Mutating a nanobody against an HTH cro/C1-type domain-containing protein

The target is an HTH cro/C1-type domain-containing protein from Alphaproteobacteria: MNQMRHIRTAILCISQKAMAEIVGRDQATISRWESGELDPSRREMERIRCHAMARGKPWDDAWFFDPPPAMADRKVVAA

The starting nanobody, numbered sequentially along its chain, is: EVQLVESGGGLVQPGGSLRLSCAASGFTLDDYIIAWFRQAPGKEREGVSGILTGIGATYYADSVKGRFTISSDNAKNTVYLQMNSLRPEDTAVYYCARLDKGLLRARRAEAYDYWGKGTLVTVSS

Folding the sequences together gives this model.
Amino acid sequence: MNQMRHIRTAILCISQKAMAEIVGRDQATISRWESGELDPSRREMERIRCHAMARGKPWDDAWFFDPPPAMADRKVVAA
Amino acid sequence: EVQLVESGGGLVQPGGSLRLSCAASGFTLDDYIIAWFRQAPGKEREGVSGILTGIGATYYADSVKGRFTISSDNAKNTVYLQMNSLRPEDTAVYYCARLDKGLLRARRAEAYDYWGKGTLVTVSS
Repeated sequence: MNQMRHIRTAILCISQKAMAEIVGRDQATISRWESGELDPSRREMERIRCHAMARGKPWDDAWFFDPPPAMADRKVVAA
Repeated sequence: EVQLVESGGGLVQPGGSLRLSCAASGFTLDDYIIAWFRQAPGKEREGVSGILTGIGATYYADSVKGRFTISSDNAKNTVYLQMNSLRPEDTAVYYCARLDKGLLRARRAEAYDYWGKGTLVTVSS
């Protein structure tokens, strides 16, 4: 699991196909991002950010660079 | 040739401020991450903050969030680190570094291909 899979599944909650459409690539490219075989380009990162912000979602660019939370490291904090 | 030259370090009292500069030459900033790392005596080098200047995407170490601000001036090919509310534990040599590939590994020092020589920041009363 890496940052791109976390962003897609946990933050955006979208399919690989939907992510591919957002960035103008194919689903195989998204799969390669998530396996670590390929990194997204600067422009692709920008498209993801713009998509999230256009939907009014709180967005943090640091999510591209943070290691994804591990289940053992996640803490459920009562709101 | 690729060069990164840090400046702006010095001696400052706790609670004080400094602004570090990283002047880049031999490349344009757009497609790279420029990051600050620091190394205190006897400690491992740790990431402080970074910026992907082409889109202004930034990140910070938890220990500096709210106190440090990274920015760039692309016309000057320079990245800045504004350091406010400085503490003695911020004392270190601060290094500027460039990451070309592996943008997702930006917090890992071993991913960076070029490094400046560093500028010393001492926070002491």

All structures and binding outcomes here are computational predictions, and none has been measured.

The first variant combines Ile55Pro and Gly56Glu in CDR2, and predicted binding is reduced. In the starting design, Ile55 rests against the target's Arg42, Glu46 and Arg49 and makes a backbone hydrogen bond to Arg49, while Gly56 only grazes Arg49 and Asp61. The variant yields no reliable pose. Both mutations restrict the backbone, so either might distort the loop. The starting design remains the incumbent.

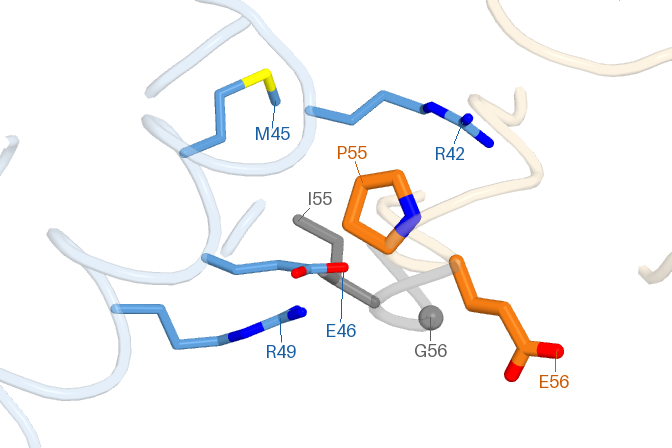
Ile55Pro and Gly56Glu near target Arg42, Met45, Glu46 and Arg49, with old side chains in gray, new ones in orange and target residues in blue. In every panel, a dashed line is a polar contact in that particular model; a bond that most other predictions lack is treated as absent in the text.

Leu103Ala, in CDR3, is predicted to be beneficial. Leucine contacts the target's Met45 and makes a backbone hydrogen bond to Asp39. Alanine lacks that bond in this model but touches both Met45 and Phe65, and the binder's Leu52 now reaches Met45 too. A smaller side chain may let the loops settle closer to this hydrophobic patch. This variant becomes the incumbent.

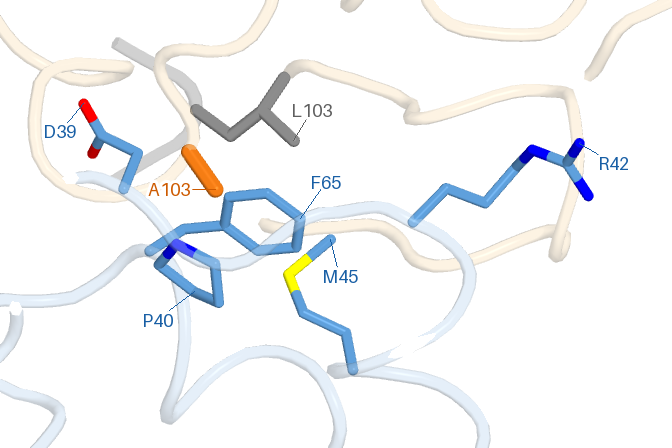
Leu103Ala with target Asp39, Pro40, Arg42, Met45 and Phe65.

With Ile55Asp and Lys101Asn together, predicted binding is much weaker, and no pose can be trusted. Ile55 had covered the target's Arg42 and Glu46, whereas Lys101, in CDR3, had hardly reached Asp39. Aspartate puts a negative charge near Glu46 and asparagine removes a positive one near Asp39, so either could be responsible.

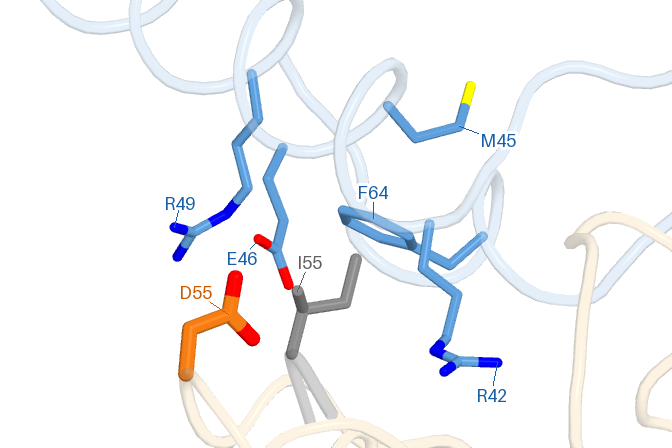
Ile55Asp with target Arg42, Met45, Glu46, Arg49 and Phe64.

Pairing Leu52Phe with Gly54Asn in CDR2 is predicted to be strongly deleterious. In the incumbent, Leu52 lies against the target's Arg42 and Met45, and Gly54 just brushes Arg42. Both replacements add bulk, and crowding is plausible, although the model is too uncertain to show it.

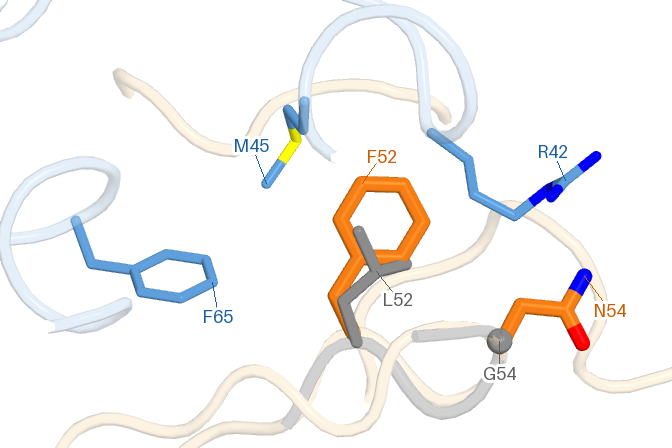
Leu52Phe and Gly54Asn with target Arg42, Met45 and Phe65.

Ala106Met, in CDR3, greatly reduces predicted binding. The alanine's methyl group sits against the target's Phe65, and with methionine no dependable complex emerges. Methionine often suits an aromatic neighbor, so the likely problem is lack of room.

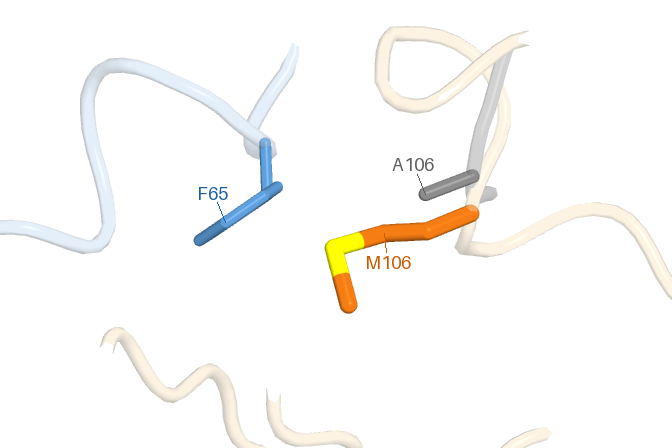
Ala106Met beside target Phe65.

The variant carrying Lys101Arg and Arg107His is predicted to bind more tightly. Where lysine barely met the target's Asp39, arginine hydrogen-bonds to that residue's backbone, lies along Ser41 and forms a salt bridge with Glu44. Its broad guanidinium group can serve several acceptors at once. At binder position 107, a salt bridge to the target's Asp66 becomes a hydrogen bond. The new contacts suggest that Arg101 drives the gain, though this comparison cannot separate the mutations. Both enter the incumbent.

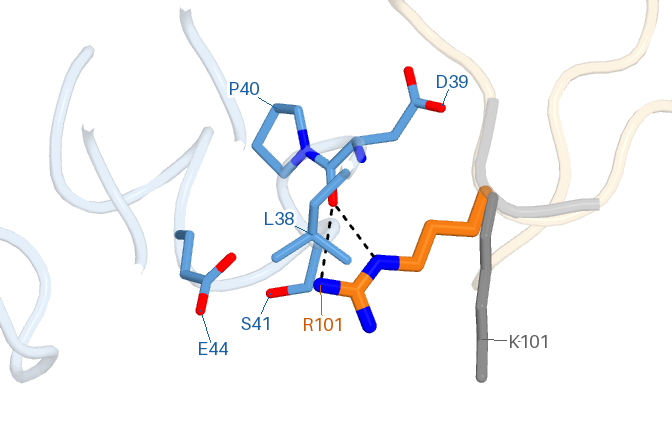
Lys101Arg with target Leu38, Asp39, Pro40, Ser41 and Glu44.

Arg101Tyr with Ala103Lys gives far weaker predicted binding and no credible pose. Tyrosine cannot replace the arginine's salt bridge to the target's Glu44. Lysine brings a long, charged chain to the spot where alanine meets the target's Met45 and Phe65 and, in the incumbent, again bonds to Asp39 through its backbone. Either change could be costly.

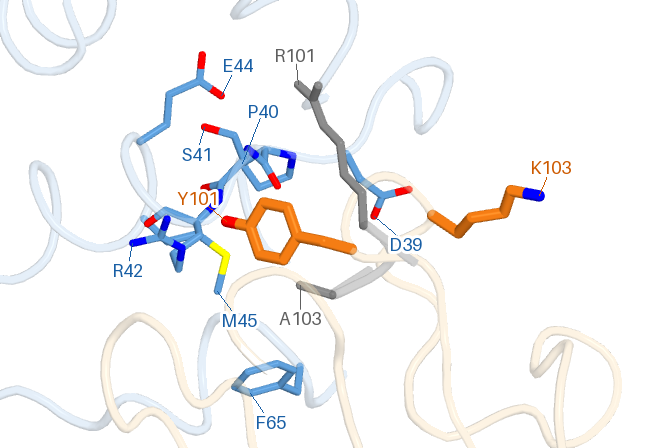
Arg101Tyr and Ala103Lys laid onto the incumbent's pose, with target Asp39, Pro40, Ser41, Arg42, Glu44, Met45 and Phe65.

Leu52Glu on its own is predicted to be strongly deleterious, and the binder cannot be placed with confidence. One might expect glutamate to pair with the target's Arg42, but the leucine also covers Met45. The site probably needs a nonpolar side chain of about leucine's shape, and burying a carboxylate there would carry a desolvation cost.

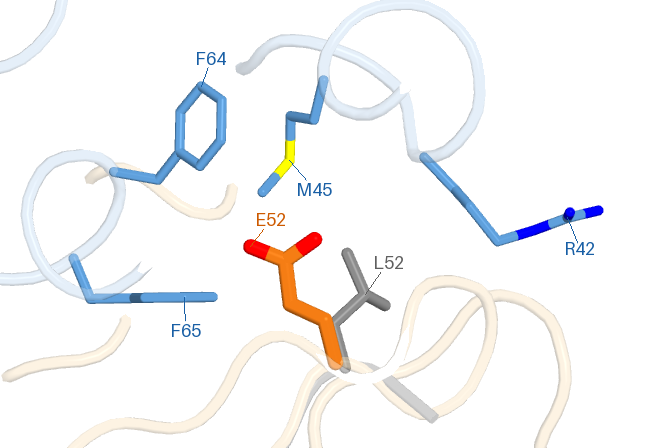
Leu52Glu laid onto the incumbent's pose, with target Arg42, Met45, Phe64 and Phe65.

Combining Arg101Gln and Ala106Ser lowers predicted binding sharply, leaving no reliable pose. Glutamine can donate hydrogen bonds but has no charge to offer the target's Glu44. Serine stays small but sets a hydroxyl against the target's Phe65. Even conservative-looking mutations can remove the property a contact depends on, though the blame here cannot be divided.

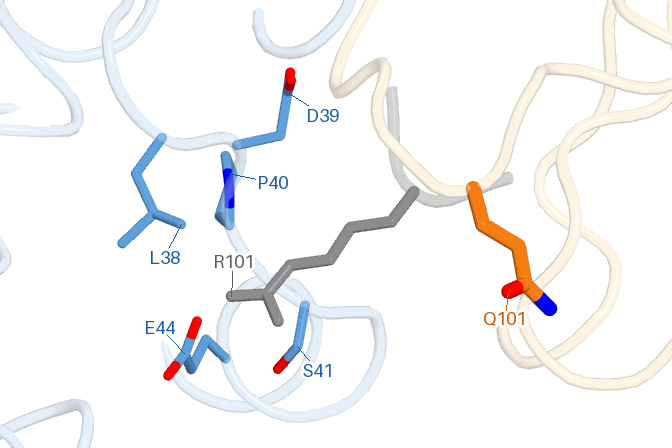
Arg101Gln laid onto the incumbent's pose, with target Leu38, Asp39, Pro40, Ser41 and Glu44.

For Asp30Asn in CDR1 together with Ile55Tyr, predicted binding is much weaker. Tyrosine keeps isoleucine's packing partners and hydrogen-bonds to the target's Arg49 and Asp61. However, binder residue 30 loses its backbone hydrogen bond to the target's Arg42, Leu52 leaves Arg42 and touches Phe65, and Arg101 loses its bond to the Asp39 backbone. Local gains may be outweighed by a shift across the interface.

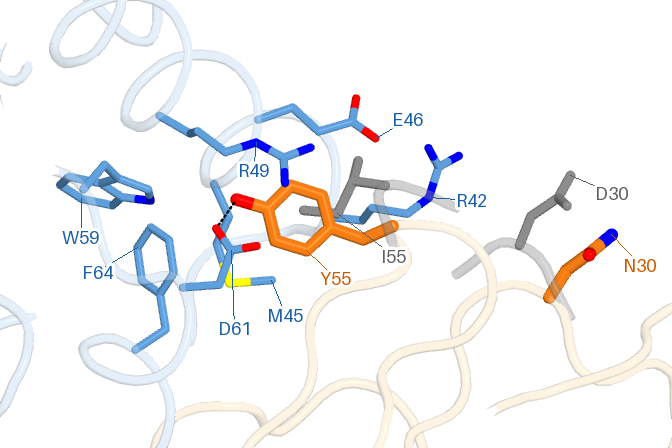
Ile55Tyr and Asp30Asn with target Arg42, Met45, Glu46, Arg49, Trp59, Asp61 and Phe64.

Asp31Thr, in CDR1, and Ala103Ile are jointly predicted to be strongly deleterious. Threonine gives up the aspartate's salt bridge to the target's Arg42. Isoleucine reaches further, adding the target's Pro40 and Phe64, but the binder's Arg101, residue 103 and Leu104 lose hydrogen bonds to Asp39, while Gly102 gains one. The lost charge pair and an apparently displaced CDR3 could both contribute.

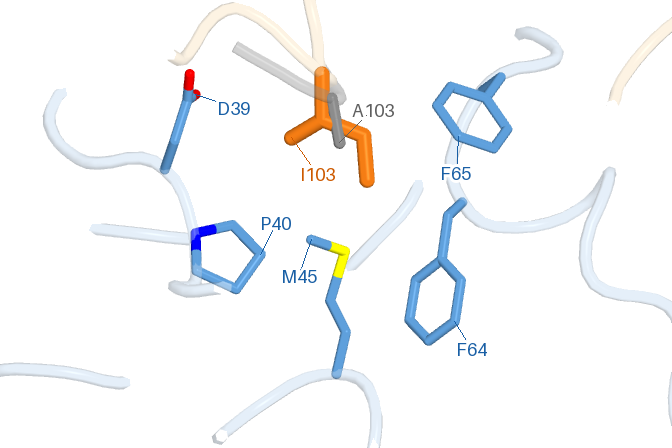
Ala103Ile with target Asp39, Pro40, Met45, Phe64 and Phe65.

A variant with Gly56Glu and Gly102Leu is predicted to bind far more weakly. Glutamate, like glycine, scarcely touches the target's Arg49 and Asp61. Leucine adds packing against Asp39, but the binder's Arg101 loses its bond to that residue, Ala103 leaves Met45, and Leu52 leaves Arg42. One or both glycines may permit a loop shape that other residues disfavor.

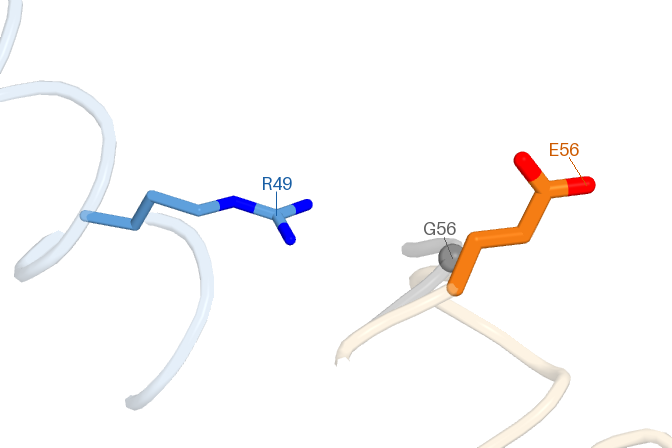
Gly56Glu beside target Arg49.

When Arg101Pro is combined with His107Arg, predicted binding falls steeply. Arg107 restores the salt bridge to the target's Asp66, but proline only skims Asp39 and abandons Ser41 and Glu44. The binder's Leu52 also parts from Arg42. The recovered salt bridge evidently does not make up for these losses.

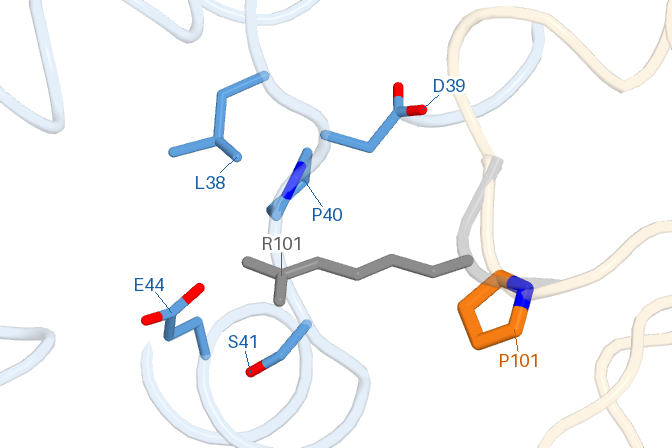
Arg101Pro with target Leu38, Asp39, Pro40, Ser41 and Glu44.

Ile55Phe plus His107Tyr leaves predicted binding greatly reduced. Phenylalanine extends the packing to the target's Arg49, Asp61 and Phe64, while tyrosine drops the histidine's hydrogen bond to Asp66. The binder's Leu52 trades Arg42 and Met45 for Phe65, and Arg101 loses its bond to Asp39. The resemblance to the Tyr55 variant suggests that a ring here displaces its neighbors, although neither ring is tested alone.

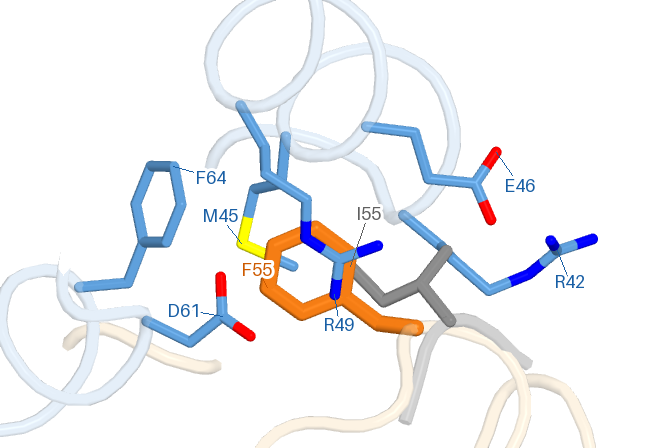
Ile55Phe with target Arg42, Met45, Glu46, Arg49, Asp61 and Phe64.

Leu104Thr and Ala106Trp give much weaker predicted binding, with no trustworthy pose. In the incumbent, Leu104 nestles among the target's Gln3, Met4, Asp39 and Pro40, its backbone bonding to Gln3 and Asp39. Threonine may be too short and polar to fill that space, and tryptophan is bulkier still than the methionine already tried beside the target's Phe65.

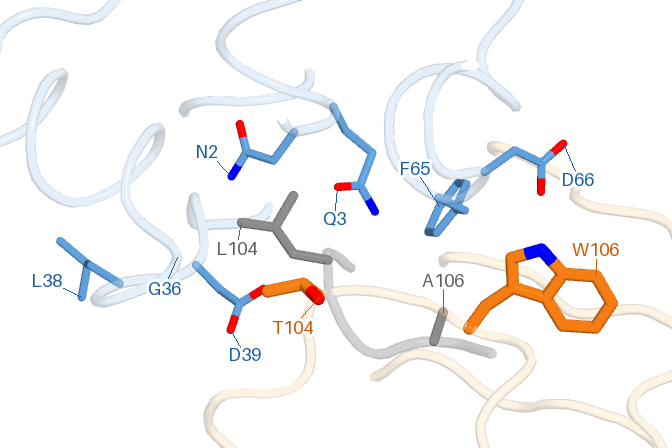
Leu104Thr and Ala106Trp laid onto the incumbent's pose, with target Asn2, Gln3, Gly36, Leu38, Asp39, Phe65 and Asp66.

Arg101Ser alone is predicted to be deleterious. Serine barely reaches the target's Asp39, so the hydrogen bond there, the Ser41 contact and the Glu44 salt bridge all disappear. This single mutation isolates the arginine's contribution and suggests that length and positive charge matter here.

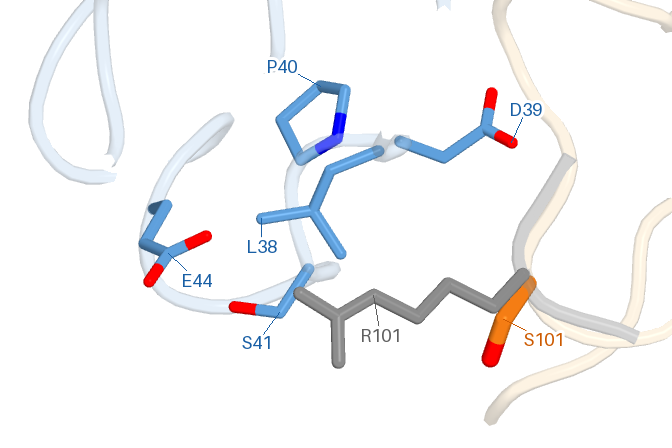
Arg101Ser with target Leu38, Asp39, Pro40, Ser41 and Glu44.

With Ile55Met and Thr58Ala, both in CDR2, predicted binding is improved. Methionine keeps the contacts with the target's Arg42, Met45 and Glu46 and the backbone bond to Arg49, and now also packs against Arg49. Binder residue 58 only brushes the target's Asp61, Ala62 and Phe65, before and after. A flexible, unbranched chain may follow this surface better than a ring, though Ala58 could share the credit. Both mutations are kept.

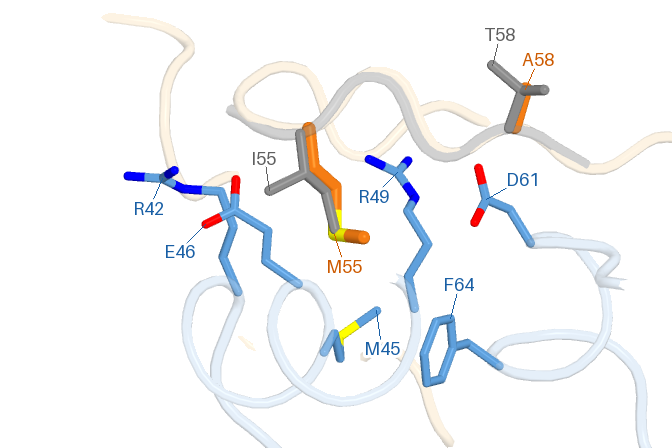
Ile55Met and Thr58Ala with target Arg42, Met45, Glu46, Arg49, Asp61 and Phe64.

This last incumbent is the best design overall. It carries Ile55Met, Thr58Ala, Lys101Arg, Leu103Ala and Arg107His, has a confidently modelled interface, and is predicted to bind much more tightly than the starting nanobody.

Its sequence is: EVQLVESGGGLVQPGGSLRLSCAASGFTLDDYIIAWFRQAPGKEREGVSGILTGMGAAYYADSVKGRFTISSDNAKNTVYLQMNSLRPEDTAVYYCARLDRGALRAHRAEAYDYWGKGTLVTVSS

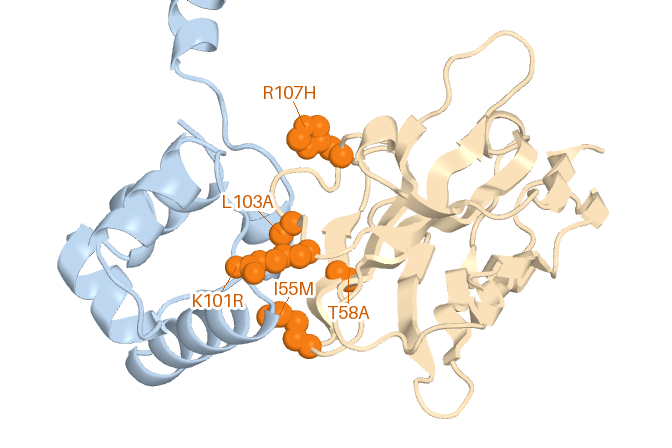
The final complex, with the target in pale blue, the binder in pale orange and side chains that differ from the start as orange spheres.

Against this target, the predictions favor close nonpolar packing on Met45 and Phe65. The binder supplies it with leucine at 52 and small alanines at 103 and 106, supported by Ile33, Ala57 and Tyr59 around the target's Phe65. Flexible methionine at binder position 55 suits the helical surface from Arg42 to Arg49, and leucine at 104 suits the target's Gln3, Met4 and Pro40.

Around this packing, the predictions favor complementary charges: the binder's Arg101 for Glu44, Arg105 for Asp39, and Asp31 for Arg42, with CDR3 backbone hydrogen bonds to the target's Asp39 preserved. They disfavor glutamate at binder position 52, extra bulk at 103 or 106, and shorter or uncharged residues at 101. On the less direct evidence of paired mutations, they also disfavor proline, aspartate or aromatic rings at 55 and replacement of the loop glycines at 54, 56 and 102. Added contacts tend not to help predicted binding when they displace existing ones.